# Shaping a nanobody against a bacterial hotdog fold thioesterase

Our target was a bacterial hotdog fold thioesterase: MSQTNIDLLWKTIRDPHAKNMVDHLGISIDYIGTDAIRGSMPVDERTKQPYGLLHGGASVAFAETLASFGSIVHLDAATEMGVGLEINANHLRSATSGRVLGEAKPIHVGRKTQVWVIEIKNEEGKLVCTSRCTIAVVPRR

The starting nanobody, numbered sequentially along its chain, was: QVQLVESGGGLVQAEGSLRLSCLVSGDISNVWSMGWYRQAPGKQREFVARIYFSGITEYADSVRGRFTISKDNSKKTLYLQMGSLQPEDTAVYYCRLLSSGVYWGQGTQVTVSS

Predicted structure:
Amino acid sequence: MSQTNIDLLWKTIRDPHAKNMVDHLGISIDYIGTDAIRGSMPVDERTKQPYGLLHGGASVAFAETLASFGSIVHLDAATEMGVGLEINANHLRSATSGRVLGEAKPIHVGRKTQVWVIEIKNEEGKLVCTSRCTIAVVPRR
Amino acid sequence: QVQLVESGGGLVQAEGSLRLSCLVSGDISNVWSMGWYRQAPGKQREFVARIYFSGITEYADSVRGRFTISKDNSKKTLYLQMGSLQPEDTAVYYCRLLSSGVYWGQGTQVTVSS
């Protein structure tokens, strides 16, 4: 079941015709497993705030994307979906170029809720943002 | 755990080409990116190119269009194809891997004569 969900998620992510916020922000997914989901997001004109730094909101959108995608591995993808219920974040370091690297790990997987912790790091391996996201598991439709 | 060994450096004339290789040994299951950095005498180490696990590449402005980074996962090898070399490209070139930590190779000397 988990490997089937992982395969389905990859098919969705790799859709060459996708027109959505994940594509618009340049978010790329590098790894999907039961233990974690990892990806990257560019620091450029798509994600920068007016003073040339990575926008904190872009980091939050990236964190929620990782948690939302990761949640699919842990539910019945045929009948259920994961939607963001709450997210919080602390922005600990600025970023001005390159890409930031994100990893989301589940700390709670219940029948109707999941809680994910997300760390976003720069190319030096330094923490840029730490986040926690609650996912509601709801019927698909 | 992770070891990086560079090769392919040497002496080349200006406008020439060189291909650097970096053999990776150890556990690469959690690699986020790999890249090349260089350090000329008396200067700080500077970024040259990197490739993310997804295949996305990035280049320093000074080498864009002349250098190409690539990888071969089956051989656990990172490459830097360097073309249109200039004396300013003379440096020790280092392979770098970012995973749970940062790993560096020993470096390989590239010398470009005019």

Every structure and binding effect described here was computed rather than measured.

## 1. R50->F

We began with R50->F in the nanobody's CDR2, and the modelled interface deteriorated sharply against the starting design. R50 had lain against target E123 and formed a salt bridge with it. With phenylalanine, no reliable binding arrangement emerged, plausibly because a neutral ring could not supply the positive charge.

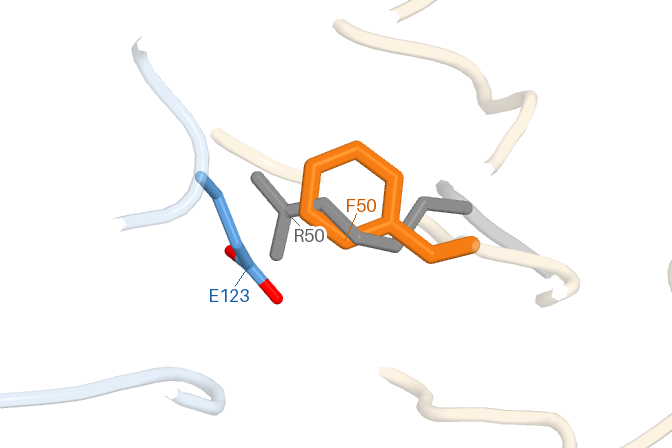
R50->F beside target E123, with the old side chain gray, the new one orange and the target blue. These views use one predicted model apiece and draw its polar contacts as dashes; the text goes by what most predictions agree on, which may be fewer bonds.

## 2. R50->S

What about serine there? With R50->S, the modelled interface again deteriorated badly, and the nanobody could not be placed with confidence. A large ring and a small polar group had now both fallen short, which pointed to arginine's charge and reach toward target E123.

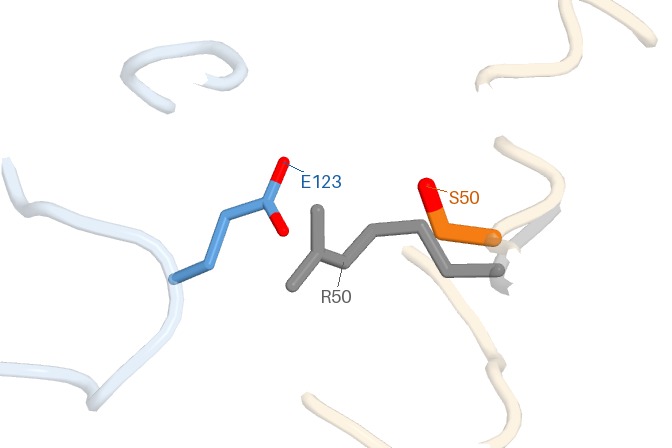
R50->S, shown with target E123.

## 3. V102->G

Over in CDR3, V102->G made the modelled interface deteriorate severely. Valine had only grazed target E124, so its contacts did not explain why this candidate lacked a dependable pose. Glycine may have made the loop too flexible.

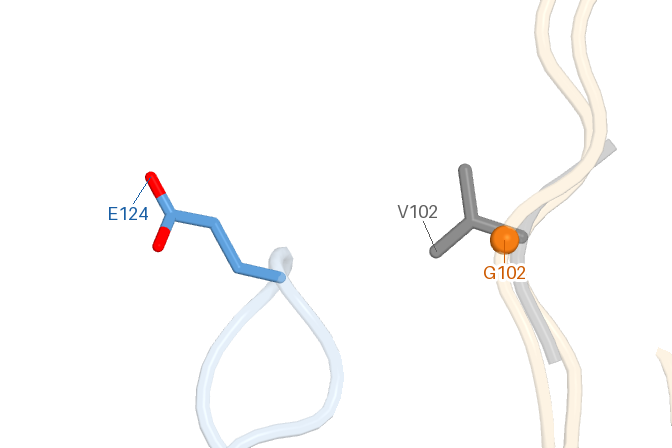
V102->G, shown with target E124.

## 4. I56->W and E58->S

This candidate paired I56->W with E58->S in CDR2, and its modelled interface deteriorated greatly. Both original side chains had rested on target R99, with E58 also meeting target G98. Afterwards, the placement was uncertain. Tryptophan may have been too bulky, but we could not separate the two effects.

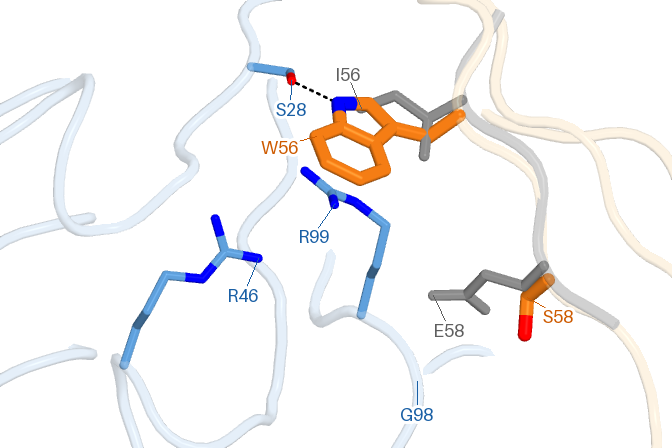
I56->W and E58->S, with target S28, R46, G98 and R99.

## 5. S54->R and E58->R

Two arginines came next, S54->R and E58->R, and the modelled interface deteriorated steeply. Nanobody S54 had brushed target S28 and D30, while E58 sat near the like charge of target E123. You might have expected positive charges to suit those acidic neighbours, yet no convincing complex emerged. Perhaps one or both arginines lacked room.

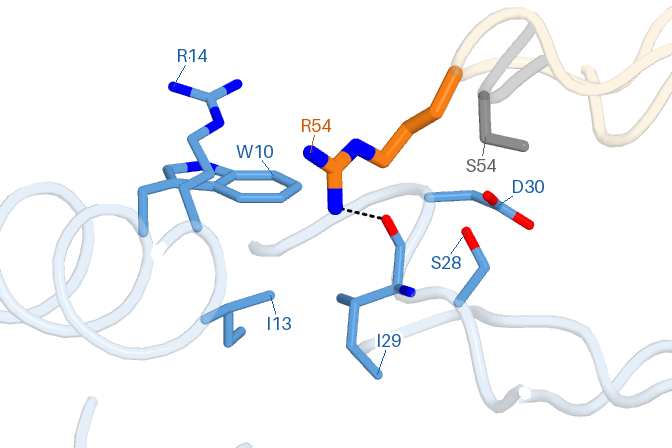
S54->R, with target residues including S28, I29 and D30.

## 6. W32->Y

In CDR1, W32->Y exchanged one aromatic for another, and the modelled interface deteriorated. Tryptophan had covered target R38, L101, G102 and E103, whereas tyrosine kept only R38 and L101. Nanobody E58 also lost touch with target G98. The smaller ring apparently could not span the patch.

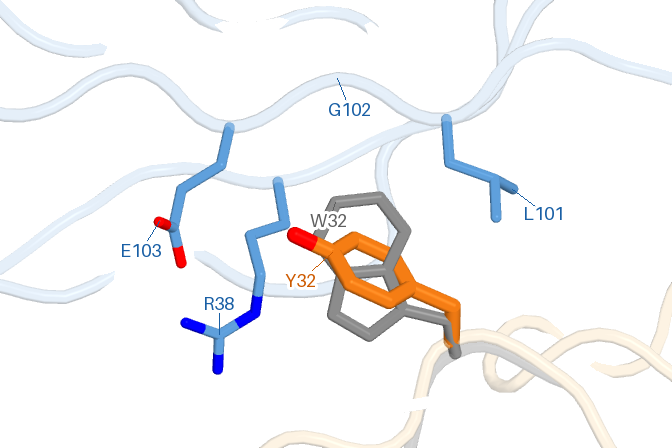
W32->Y, with target R38, L101, G102 and E103.

## 7. Y52->F and I56->L

With Y52->F and I56->L, the modelled interface deteriorated heavily, leaving no trustworthy pose. Nanobody Y52 had packed against target R99, L101 and E123, hydrogen bonding to E123 and the R99 backbone. Nanobody I56 had also leaned on R99. Losing the tyrosine hydroxyl was a likely cause, although leucine's different branching could have contributed. The starting design remained the current lead.

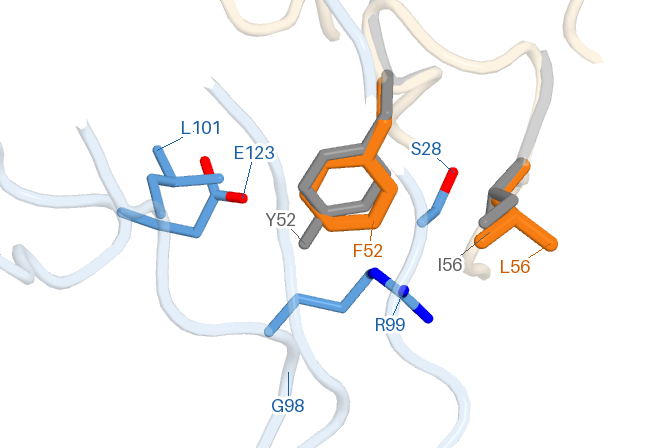
Y52->F and I56->L laid onto the earlier design's pose, with target S28, G98, R99, L101 and E123.

## 8. S33->L and F53->G

With S33->L in CDR1 and F53->G in CDR2, the modelled interface improved greatly. Serine's hydrogen bond to target E123 gave way to leucine packing, presumably against the nonpolar stem of that glutamate. Where F53 had pressed on target D30, glycine scarcely reached it, and nanobody S54 settled against D30 instead.

Elsewhere, nanobody L98 gained contact with target G125, and E58 parted from target G98. Nanobody Y52 gave up its bond to the target R99 backbone and its packing on E123, but still hydrogen bonded to E123. This candidate alone could not tell us which substitution helped. Both were carried forward in the current lead.

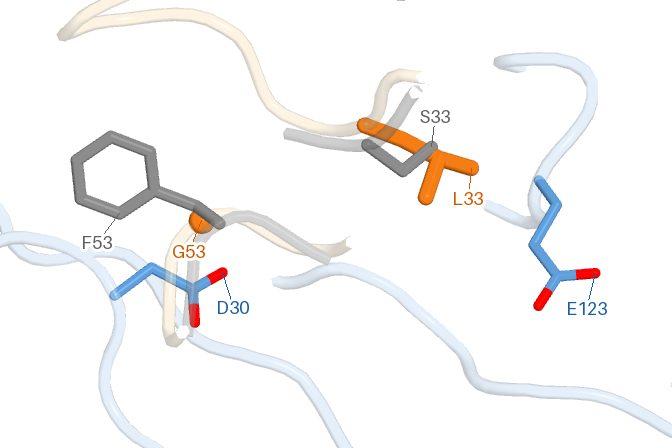
S33->L and F53->G, with target D30 and E123.

## 9. Y52->Q and S54->G

On that new background, Y52->Q and S54->G caused the modelled interface to deteriorate drastically, and no credible pose remained. Gone were the ring that had lain on target R99 and L101, its hydroxyl bonded to E123, and the serine hydroxyl bonded to target D30. Either substitution could have been responsible.

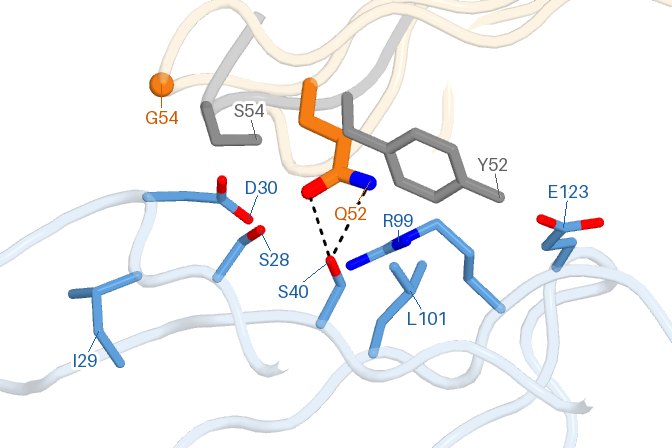
Y52->Q and S54->G, with target residues including D30, R99, L101 and E123.

## 10. L33->Q

After L33->Q, the modelled interface deteriorated sharply. Glutamine only skimmed target E123, where leucine had packed. Nanobody W32 traded target G102 for K121, and L98 traded target G125 for L101. Since glutamine was of similar size, leucine's hydrophobic character seemed to matter.

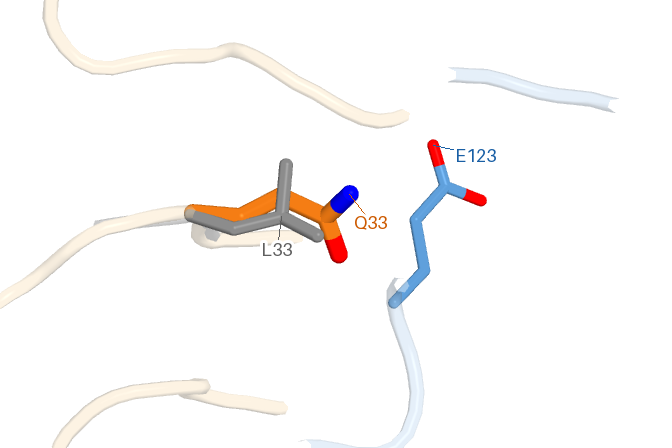
L33->Q, shown with target E123.

## 11. S54->N

The substitution S54->N made the modelled interface deteriorate. Asparagine preserved the packing and backbone hydrogen bond with target D30, but replaced serine's side-chain bond to D30 with one to target S28. The compact hydroxyl appeared to be the better partner for that carboxylate.

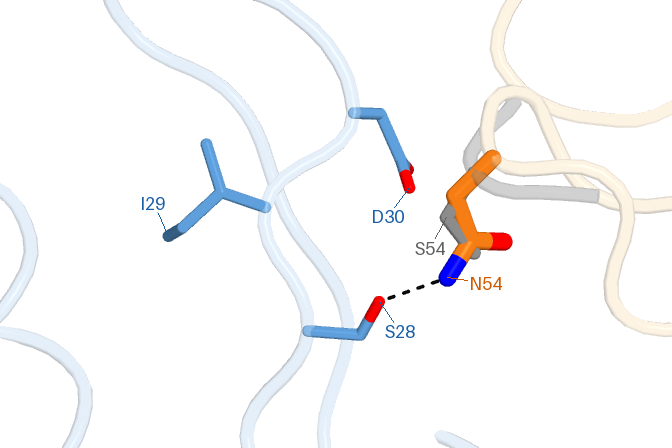
S54->N, with target S28, I29 and D30.

## 12. W32->T

Back in CDR1, the modelled interface deteriorated with W32->T. Of target R38, L101, G102 and E103, threonine reached only L101. Recall that tyrosine had also covered less of this patch: both results argued for tryptophan's broad, flat surface.

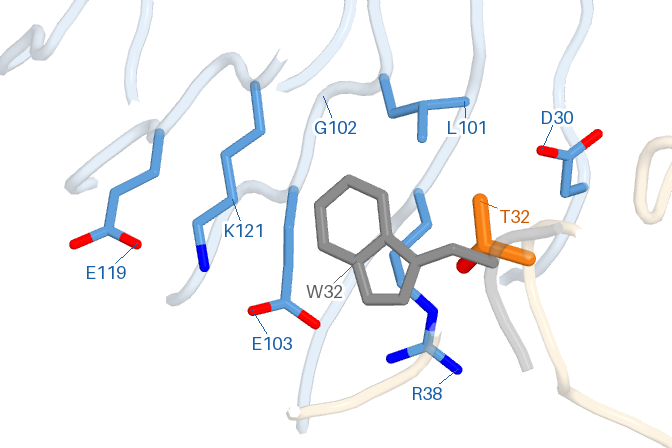
W32->T, with target residues including R38, L101, G102 and E103.

## 13. V102->H

When V102->H was introduced, the modelled interface deteriorated. Histidine made only glancing contact with target E124 and G125, while packing was lost between nanobody W32 and target G102, S54 and target D30, and L98 and target E123. The ring may have shifted how the nanobody sat. Together with the glycine result, this suggested that valine's intermediate size suited the position.

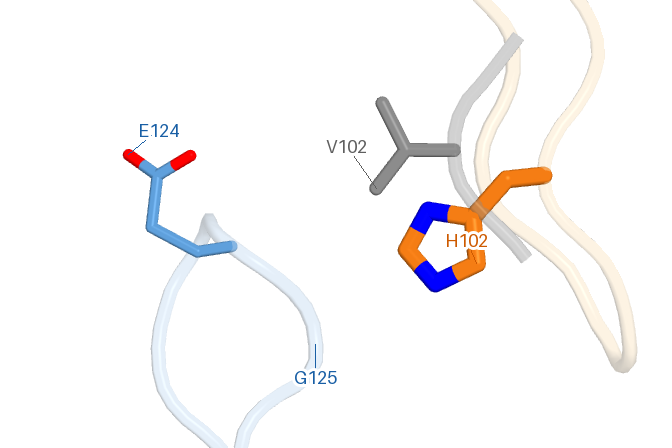
V102->H, with target E124 and G125.

## 14. E58->D

E58->D shortened an acidic side chain by one carbon, and the modelled interface improved. Glutamate had touched target R99 but also held a negative charge near target E123. Aspartate made no persistent target contact, and nanobody Y52 regained its packing on E123.

Reduced repulsion was a plausible reason. Serine and arginine had removed that charge too, but each came with a second substitution that could have masked any benefit. D58 joined L33 and G53 in the current lead.

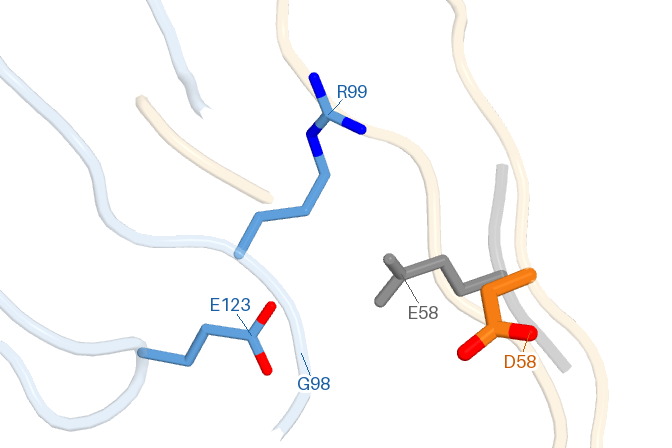
E58->D, with target G98, R99 and E123.

## 15. L33->S

L33->S restored the original residue, and the modelled interface deteriorated greatly. Serine neither kept leucine's packing on target E123 nor recovered its old hydrogen bond. Nanobody R96 lost a salt bridge with target E124, and L98 exchanged target G125 for L101. Because G53 stayed in place, this candidate showed that leucine mattered in its own right.

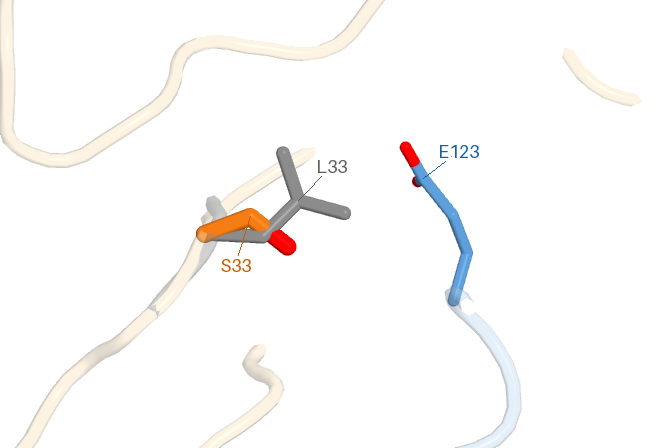
L33->S, shown with target E123.

## 16. Y52->D and L98->S

Combining Y52->D with L98->S made the modelled interface deteriorate severely, with no reliable placement. Tyrosine had engaged target R99, L101 and E123, and leucine had covered target E123 and G125. Both substitutions removed packing surface, and aspartate may also have repelled E123, but their shares remained unknown.

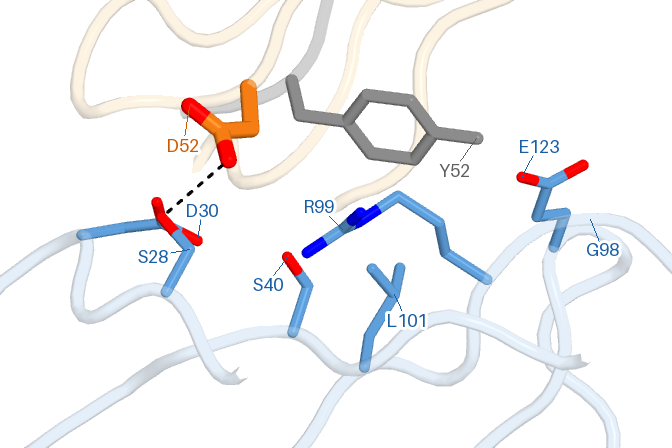
Y52->D, with target residues including R99, L101 and E123.

## What the predictions favored

The best design carried S33->L, F53->G and E58->D, and its confidently modelled interface was greatly improved over the start: QVQLVESGGGLVQAEGSLRLSCLVSGDISNVWLMGWYRQAPGKQREFVARIYGSGITDYADSVRGRFTISKDNSKKTLYLQMGSLQPEDTAVYYCRLLSSGVYWGQGTQVTVSS

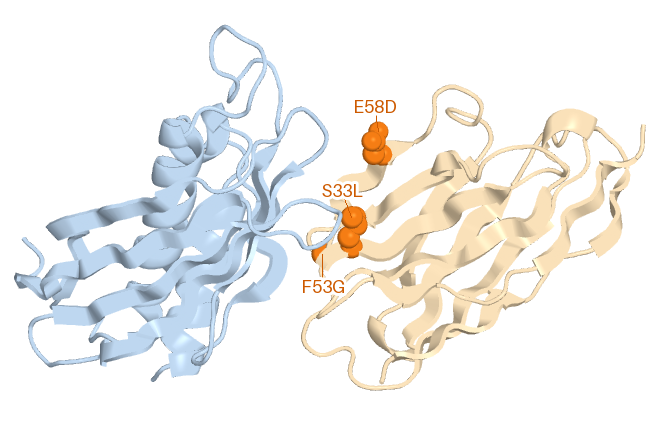
The whole final complex, with the target pale blue, the nanobody pale orange and the side chains that differ from the start as orange spheres.

So what did this target want? Above all, the predictions favored surrounding its loop residue E123. The nanobody offered a positive charge from R50, a ring and hydroxyl from Y52, and hydrophobic packing from L33 and L98. Its R96 bonded to the E123 backbone and paired with target E124, where V102 also rested. Single substitutions supported R50, L33 and V102, whereas Y52 and L98 changed only in pairs and R96 was never varied.

On the target's strands, the predictions favored a broad tryptophan at nanobody position 32 and a small serine at 54 beside target D30. Nanobody N30 bonded to target R38, and I56 lay against target R99. Glycine at 53 was compatible with this arrangement, though its own contribution was never isolated.

The changes to avoid, by these predictions, were removing the charge at nanobody position 50, making 33 polar, shrinking 32, and putting glycine or histidine at 102. At 58, the shorter acid was preferred, probably because it stayed clear of target E123.